# A nanobody against cation transport regulator ChaB

The target is cation transport regulator ChaB, or possibly one domain of it.

Target sequence: MNVPYQIPGRAPDEDRSQNVSSYWRERFTEEPYYTEGDRYEDYESAYLVGHEARIRENARAYDQVEAELHRDWEAKRGTDGLSWSKARHAVKRAWENAADFVSGDSKPKP

Starting nanobody: EVQLVESGGGLVQPGGSLRLSCAASGRTDSTTWAGWYRQAPGKGRELVAGIRVDDGSTGYADSVKGRFTISRDNAKNTLYLQMNSLRPEDTAVYYCAFLNLPKVGGSYSLNLYWGQGTLVTVSS

Co-folded model of the target and the binder:
């Protein structure tokens, strides 16, 4: 007996944006998995994967989705992409640092 | 910039069906993923179904697997959610969302756009 139209929720101004490349290009060398000589371009796709996945997965924890991300990574990385053993750390960090684009109750008041 | 308009919500009895539509306009050439979320009173917004643009792969919340089907009409830039075997717990405001990944000046951004929502009420 609920009538959810009482809280229709989202206004169009709740659209969200995050600049992934600018954030990580300036910060990736400070990460514990960074090895001197690594290039940002080697990590960029991993950061995109982590941010995109977090935006889609508002309910599941990283550990619940990691196997899916691993399979996707191996399918797409090609001969020059980072191995998962290296990329997984960047993916996880991006997931942890992704903006909360999907929070259901966080925006209704203003 | 993307504008999203949902339609297809309404009142339906348990066991019934509804088809939601989400028409997208504006800059959608960088859309990589689209999906449906729902929010019931007193609960957080939850992902219901999503579809990846690159390979068409789909994902569903466990609570709707086998009952809901997401699809996309690329030519019309429209996202659909077919909802069958509806239950009272499916009552919620349903929102579509488009995730864009534009590259501007060598830099990627993630943009998530939302519609205004469409109410689905499942009640006898």
């Amino acid at each position: 007996m609920n009538v959810p139209y009482q809280i229709p929720g989202r206004a169009p101004d709740e659209d969200r944006s995050q600049n992934v490349s600018s954030y990580w290009r300036e910060r990736f060398t400070e990460e514990p998995y960074y090895t001197e000589g690594d290039r940002y371009e080697d990590y960029e796709s991993a950061y995109l994967v982590g941010h995109e996945a977090r935006i889609r997965e508002n309910a599941r924890a990283y550990d619940q989705v990691e196997a899916e991300l691993h399979r996707d990574w191996e399918a797409k990385r090609g001969t020059d992409g980072l191995s998962w053993s290296k990329a997984r750390h960047a993916v996880k960090r991006a997931w942890e640092n992704a903006a909360d684009f999907v929070s259901g109750d966080s925006k209704p008041k203003p | 910039e993307v504008q999203l308009v949902e339609s297809g919500g309404g009142l339906v009895q348990p066991g019934g069906s509804l088809r939601l539509s989400c028409a997208a306009s504006g800059r959608t050439d960088s859309t990589t993923w689209a999906g449906w979320y729902r929010q019931a009173p007193g609960k957080g917004r939850e992902l219901v179904a999503g579809i990846r643009v690159d390979d068409g792969s789909t994902g569903y919340a466990d609570s709707v697997k086998g009952r809901f089907t997401i699809s996309r009409d690329n030519a019309k830039n429209t996202l659909y959610l077919q909802m069958n075997s509806l239950r009272p717990e499916d009552t919620a405001v349903y929102y579509c969302a488009f995730l864009n990944l534009p590259k501007v000046g060598g830099s990627y951004s993630l943009n998530l756009y939302w519609g205004q929502g469409t109410l689905v009420t499942v009640s006898s």

Residues are numbered sequentially along each chain, not by an antibody scheme. All structures and effects here come from computation rather than experiment.

The nanobody's CDR3 lies along the target's R16 to S21, pairing backbone to backbone, while its leucines meet target L48, I55 and F101. CDR1 reaches target E52 and R56, CDR2 forms salt bridges with target D72 and K76, and framework residues add further contacts. This design is the first lead, and every substitution is made in the nanobody.

## 1. Positions 32, 107 and 108

Q: T32 hydrogen-bonds to target E52, S107 to target N19 and S22, and Y108 rests on target E44 and L48. What follows from T to H at position 32, S to E at 107 and Y to L at 108?

A: The mutant is predicted to bind worse. H32 and L108 preserve the old contacts, and E107 trades its N19 bond for a salt bridge with target R25. Framework packing on target V102 disappears, which may contribute, but no single substitution can be blamed.

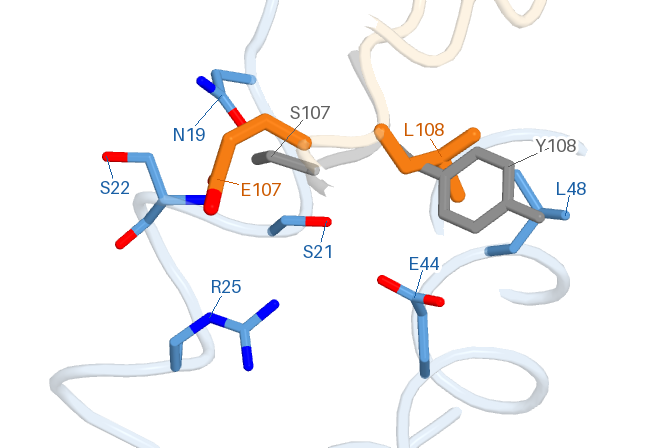
Y to L at position 108 and S to E at 107 near target R25, E44 and L48, with old side chains gray, new ones orange and target residues blue. Throughout, dashed lines are the polar contacts of just the one model drawn; the text follows the consensus of the predictions, so the two can differ.

## 2. Positions 99, 107 and 113

Q: In CDR3, L99 sits against target E52 and I55, S107 bonds to target N19 and S22, and Y113 touches target D15. What about L to D at position 99, S to T at 107 and Y to N at 113?

A: These are predicted to weaken binding greatly, and no reliable pose emerges. One suspect is D99, which puts a negative charge beside an acid and a hydrophobic side chain.

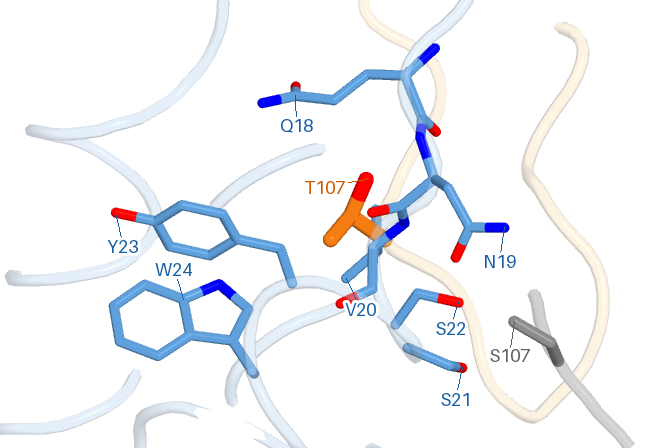
S to T at position 107, laid onto the earlier pose near target N19, S21 and S22.

## 3. Position 111

Q: N111 in CDR3 hydrogen-bonds to target S17. How does N to S at position 111 fare?

A: By the model, it is less likely to bind. S111 keeps the bond, so the local contact does not explain the result. Elsewhere, S107 releases target N19 and the framework leaves target V102.

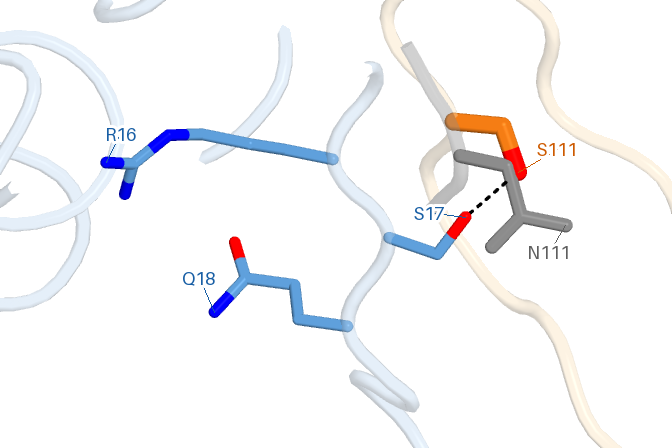
N to S at position 111 beside target R16, S17 and Q18.

## 4. Position 107

Q: S107 bonds to target N19 and S22. What does S to N at position 107 do alone?

A: It is predicted to boost binding, and this mutant becomes the current lead. The pose shifts, with N107 packing on target S21 and hydrogen-bonding to target R25, while W114 loses its backbone bond to target D15. The longer amide may help by reaching the arginine, though the shift itself could matter too.

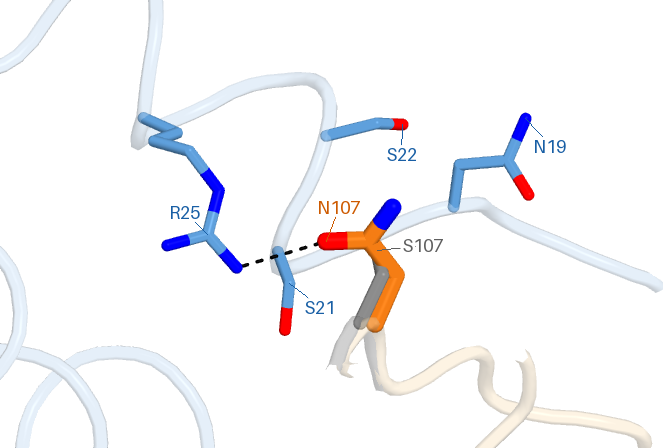
S to N at position 107 among target N19, S21, S22 and R25.

## 5. Position 33

Q: W33 in CDR1 lies against target R56. What happens with W to S at position 33?

A: Predicted binding diminishes. S33 hardly reaches R56, and framework contacts rearrange. An aromatic ring offers arginine a broad face to rest on, which serine probably cannot replace.

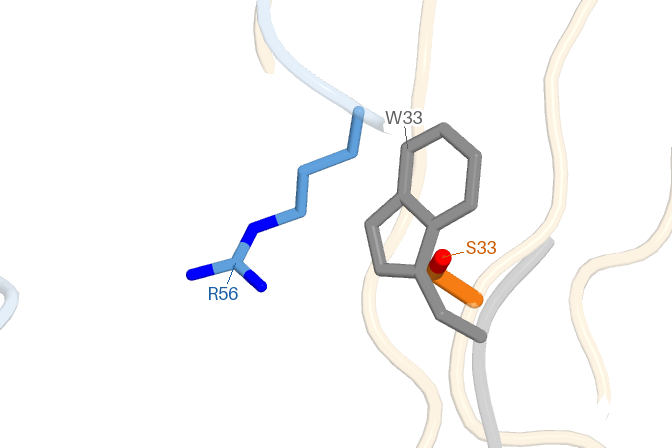
W to S at position 33 next to target R56.

## 6. Positions 55, 111 and 112

Q: D55 in CDR2 has no steady partner, N111 bonds to target S17, and L112 pairs with target R16 while packing on F101. What comes of D to N at position 55, N to G at 111 and L to D at 112?

A: The mutant is far less likely to bind, by the model, which cannot place it with confidence. Glycine may loosen the paired strand, and aspartate is a poor partner for target F101.

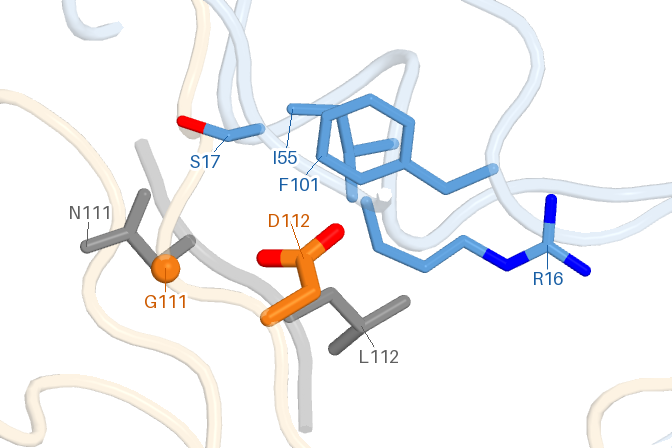
L to D at position 112 and N to G at 111, laid onto the earlier pose near target R16, S17 and F101.

## 7. Positions 32, 101 and 108

Q: T32 bonds to target E52, and L101 and Y108 both touch target L48. How do T to Y at position 32, L to I at 101 and Y to F at 108 compare?

A: Together they are predicted to diminish binding sharply. Y32 packs on E52 without the hydrogen bond, I101 only grazes L48, and the framework leaves target V102. F108 retains tyrosine's contacts, so the other substitutions are the likelier causes.

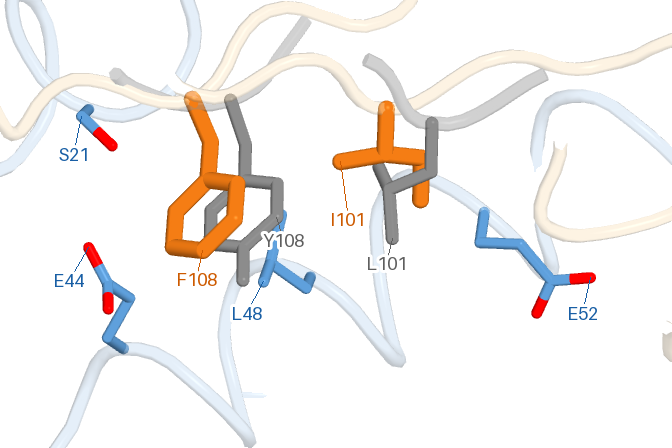
Y to F at position 108 and L to I at 101 near target E44, L48 and E52.

## 8. Positions 52, 106 and 110

Q: In the current lead, R52 is near the like-charged target K76, G106 bonds through its backbone to target R25, and L110 nestles against target V20, H51, E52 and I55. What about R to F at position 52, G to I at 106 and L to M at 110?

A: This mutant is predicted to bind much worse. F52 packs on target R56, and M110 extends to target F101. However, the pose shifts, I106 loses the R25 bond and T32 releases target E52. Replacing a flexible glycine may distort the loop, though that is not tested alone.

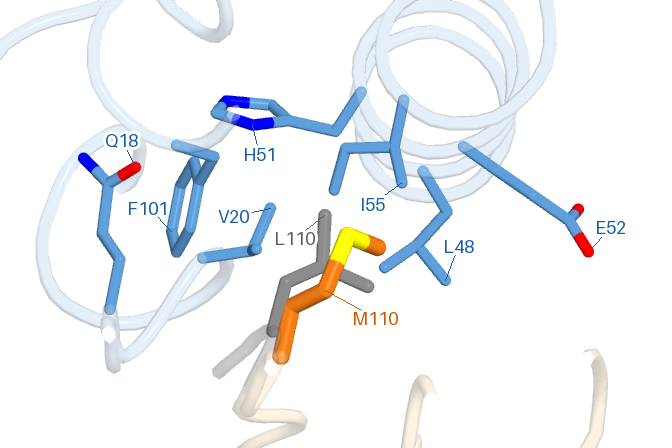
L to M at position 110 among target V20, H51, I55 and F101.

## 9. Positions 55, 107 and 109

Q: D55 lacks a steady partner, N107 contacts target S21 and R25, and S109 bonds to target N19. What follows from D to Y at position 55, N to S at 107 and S to Y at 109?

A: The combination is predicted to strengthen binding and becomes the current lead. Y55 packs on target K76, Y109 both bonds to and packs on N19, and S107 makes only faint contact. Framework R45 gains a salt bridge with target E14. The added aromatic surface may explain the gain, but credit cannot be divided here.

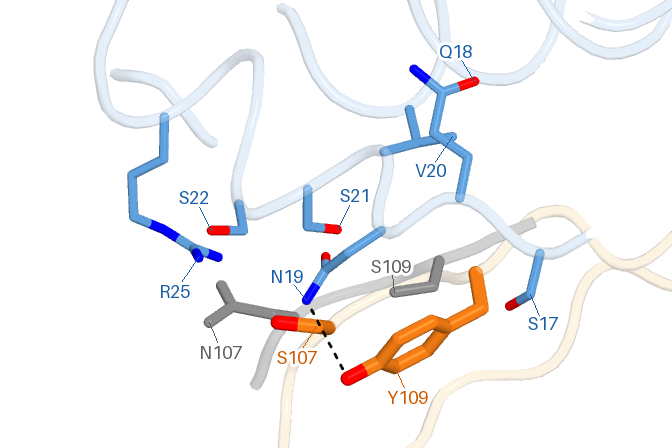
S to Y at position 109 and N to S at 107 near target N19, S21 and R25.

## 10. Positions 33, 109 and 110

Q: W33 covers target R56, Y109 contacts target N19, and L110 packs on target H51, E52 and I55. What do W to L at position 33, Y to K at 109 and L to N at 110 do?

A: Predicted binding weakens greatly, with no dependable pose. Losing the aromatic rings and putting a polar group against I55 could each contribute.

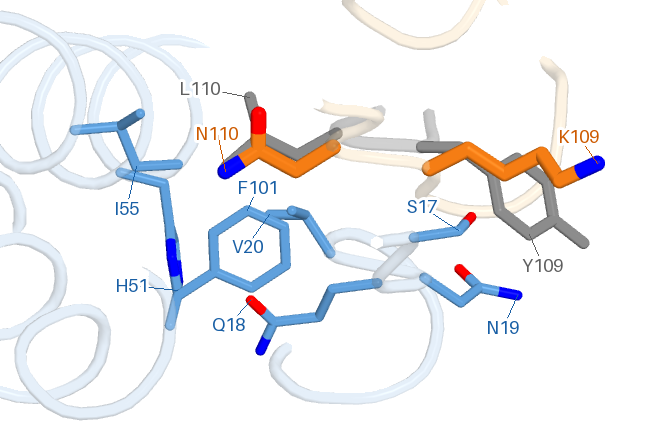
L to N at position 110 and Y to K at 109, laid onto the earlier pose near target N19, H51 and I55.

## 11. Positions 52, 108 and 109

Q: R52 now packs on target R56 and forms a salt bridge with target D72. Y108 rests on target E44 and L48, and Y109 on target N19. What about R to D at position 52 and Y to K at both 108 and 109?

A: The model finds this mutant much less likely to bind and settles on no pose. D52 would probably repel D72, and the lysines lack tyrosine's flat packing surface.

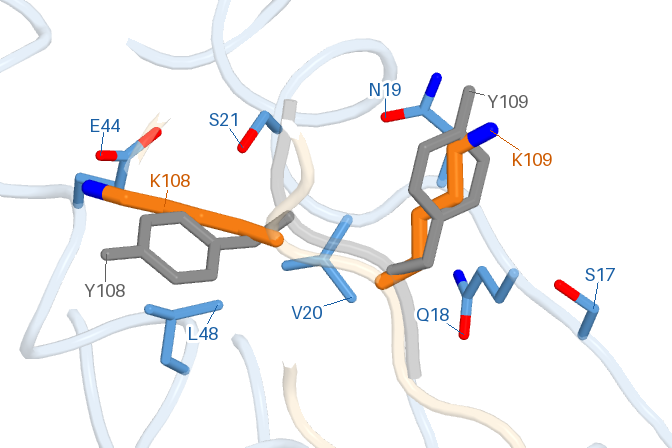
Y to K at positions 108 and 109, laid onto the earlier pose near target N19, E44 and L48.

## 12. Positions 52, 107 and 112

Q: R52 contacts target R56 and D72, S107 brushes target N19 and R25, and L112 packs on target F101. How do R to K at position 52, S to D at 107 and L to Y at 112 fare?

A: They are predicted to diminish binding. In a shifted pose, K52 keeps the D72 bridge but stops packing on R56, and Y112 moves from F101 to target I55. D107 gains a salt bridge with R25, while R45 loses its bridge to target E14. The losses apparently outweigh the gains.

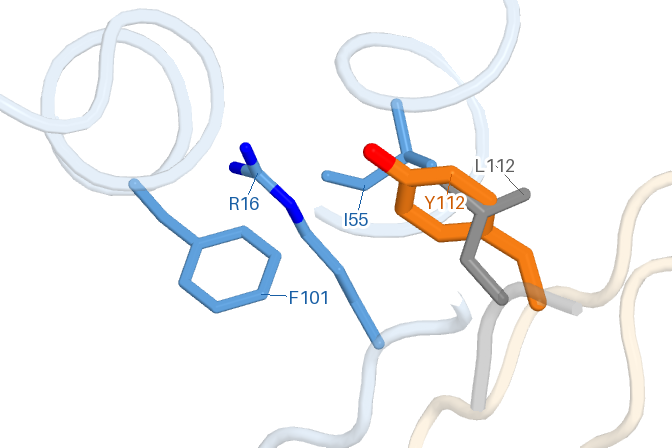
L to Y at position 112 near target R16, I55 and F101.

## 13. Position 110

Q: L110 pairs with the backbone of target Q18 and packs on target H51, E52 and I55. What does L to D at position 110 do?

A: It is predicted to weaken binding drastically, leaving no trustworthy pose. This substitution stands alone, and the likely cause is a charge forced against hydrophobic I55 and acidic E52.

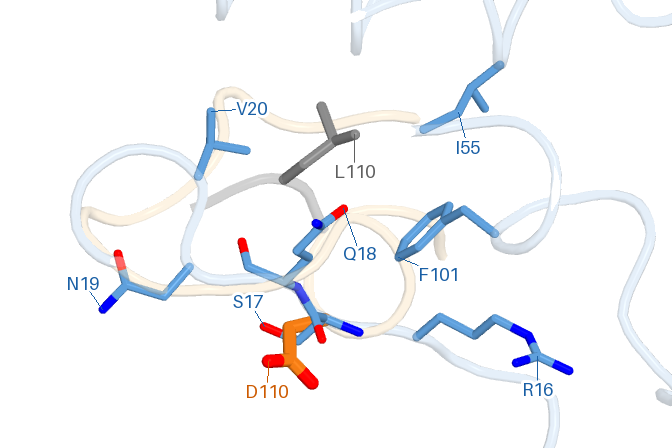
L to D at position 110, laid onto the earlier pose near target Q18, V20 and I55.

## 14. Positions 52, 108 and 110

Q: R52 bridges to target D72, Y108 lies on target E44 and L48, and L110 meets target H51 and I55. What comes of R to D at position 52, Y to W at 108 and L to K at 110?

A: The mutant is predicted to bind far worse, and its placement is uncertain. Charge at 110 and the reversal at 52 are both plausible causes, so little can be said of W108.

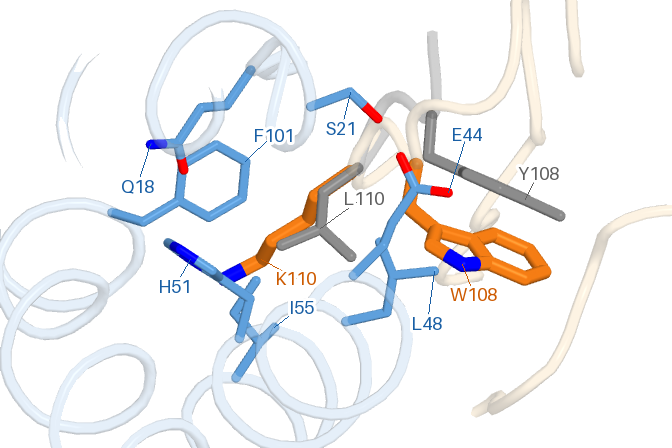
L to K at position 110 and Y to W at 108, laid onto the earlier pose near target L48, H51 and I55.

## 15. Position 52

Q: R52 forms a salt bridge with target D72 while packing on the like-charged target R56. What happens with R to Y at position 52?

A: Predicted binding diminishes greatly. Y52 packs on and hydrogen-bonds to R56, but the D72 bridge is gone, and L112 leaves target F101. The bridge seems to be worth more than relief from the neighbouring positive charge.

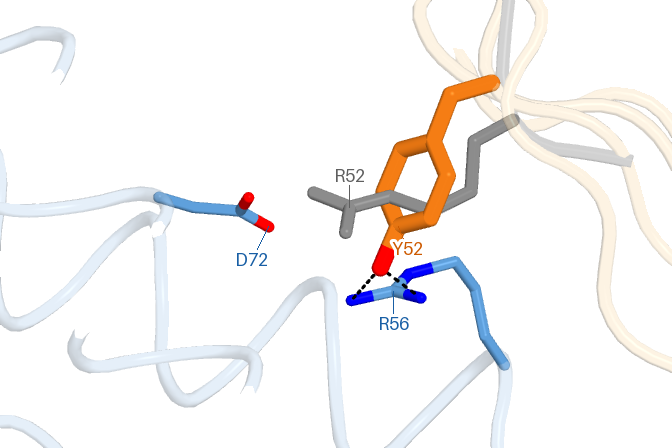
R to Y at position 52 near target R56 and D72.

## 16. Position 55

Q: Y55 rests on target K76. How does Y to V at position 55 compare?

A: Predicted binding is essentially unchanged, and the current lead stays. V55 has no lasting target contact, so the K76 packing appears dispensable. That points toward Y109 for the gain in mutant 9, without proving it.

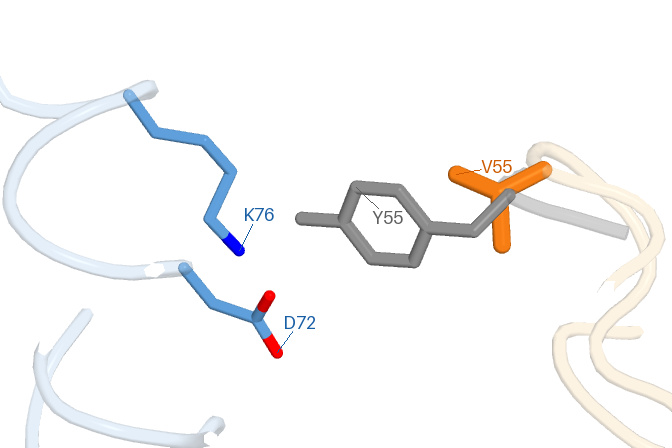
Y to V at position 55 near target D72 and K76.

## 17. Positions 110, 112 and 113

Q: L110 packs on target H51, E52 and I55, L112 on target F101, and Y113 on target D15. What about L to A at position 110, L to N at 112 and Y to F at 113?

A: By the model, this mutant is far less likely to bind. The backbone pairing survives and F113 still touches D15, but A110 loses its packing and N112 swaps F101 for I55. R52 also leaves target D72. Backbone pairing probably needs the leucines' support.

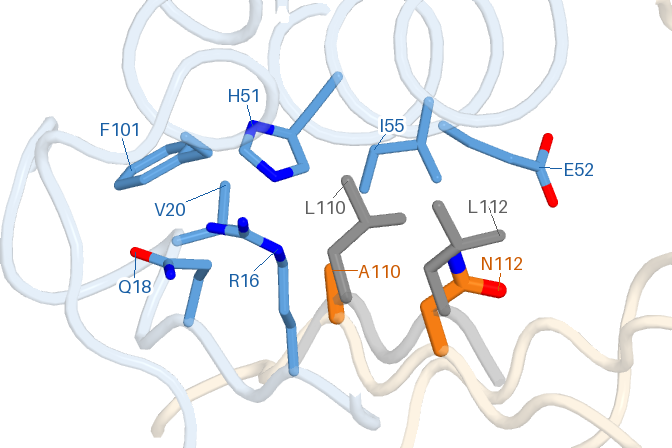
L to A at position 110 and L to N at 112 near target H51, I55 and F101.

## What the predictions favor

The best design is mutant 9, which has a confidently modelled interface and is predicted to bind far better than the start. It carries D to Y at position 55 and S to Y at 109, with 107 back to serine.

Final sequence: EVQLVESGGGLVQPGGSLRLSCAASGRTDSTTWAGWYRQAPGKGRELVAGIRVDYGSTGYADSVKGRFTISRDNAKNTLYLQMNSLRPEDTAVYYCAFLNLPKVGGSYYLNLYWGQGTLVTVSS

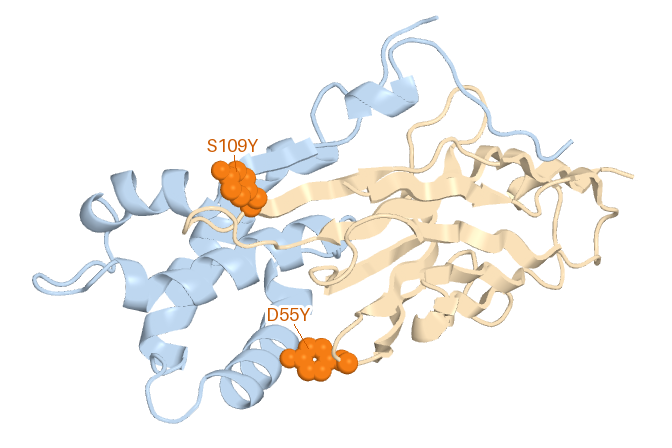
The final complex, with the target pale blue, the nanobody pale orange and side chains that differ from the start as orange spheres.

The predictions favor a CDR3 that pairs with the target's R16 to S21 and anchors that pairing with hydrophobic side chains. Leucine at 110, against target H51 and I55, is best supported. Leucines at 99, 101 and 112 and tyrosines at 108 and 109 also look worth keeping, though they are changed only in combinations. At 111, asparagine is favored over serine.

Outside CDR3, the model favors tryptophan at 33 against target R56 and arginine at 52 reaching target D72. Position 55 accepts tyrosine or valine, and 107 suits serine or asparagine.

Avoid charged, polar or very small side chains at 110, a small residue at 33, and loss of the positive charge at 52. Acids at 107 reach target R25, but they appear only in mutants predicted to bind worse.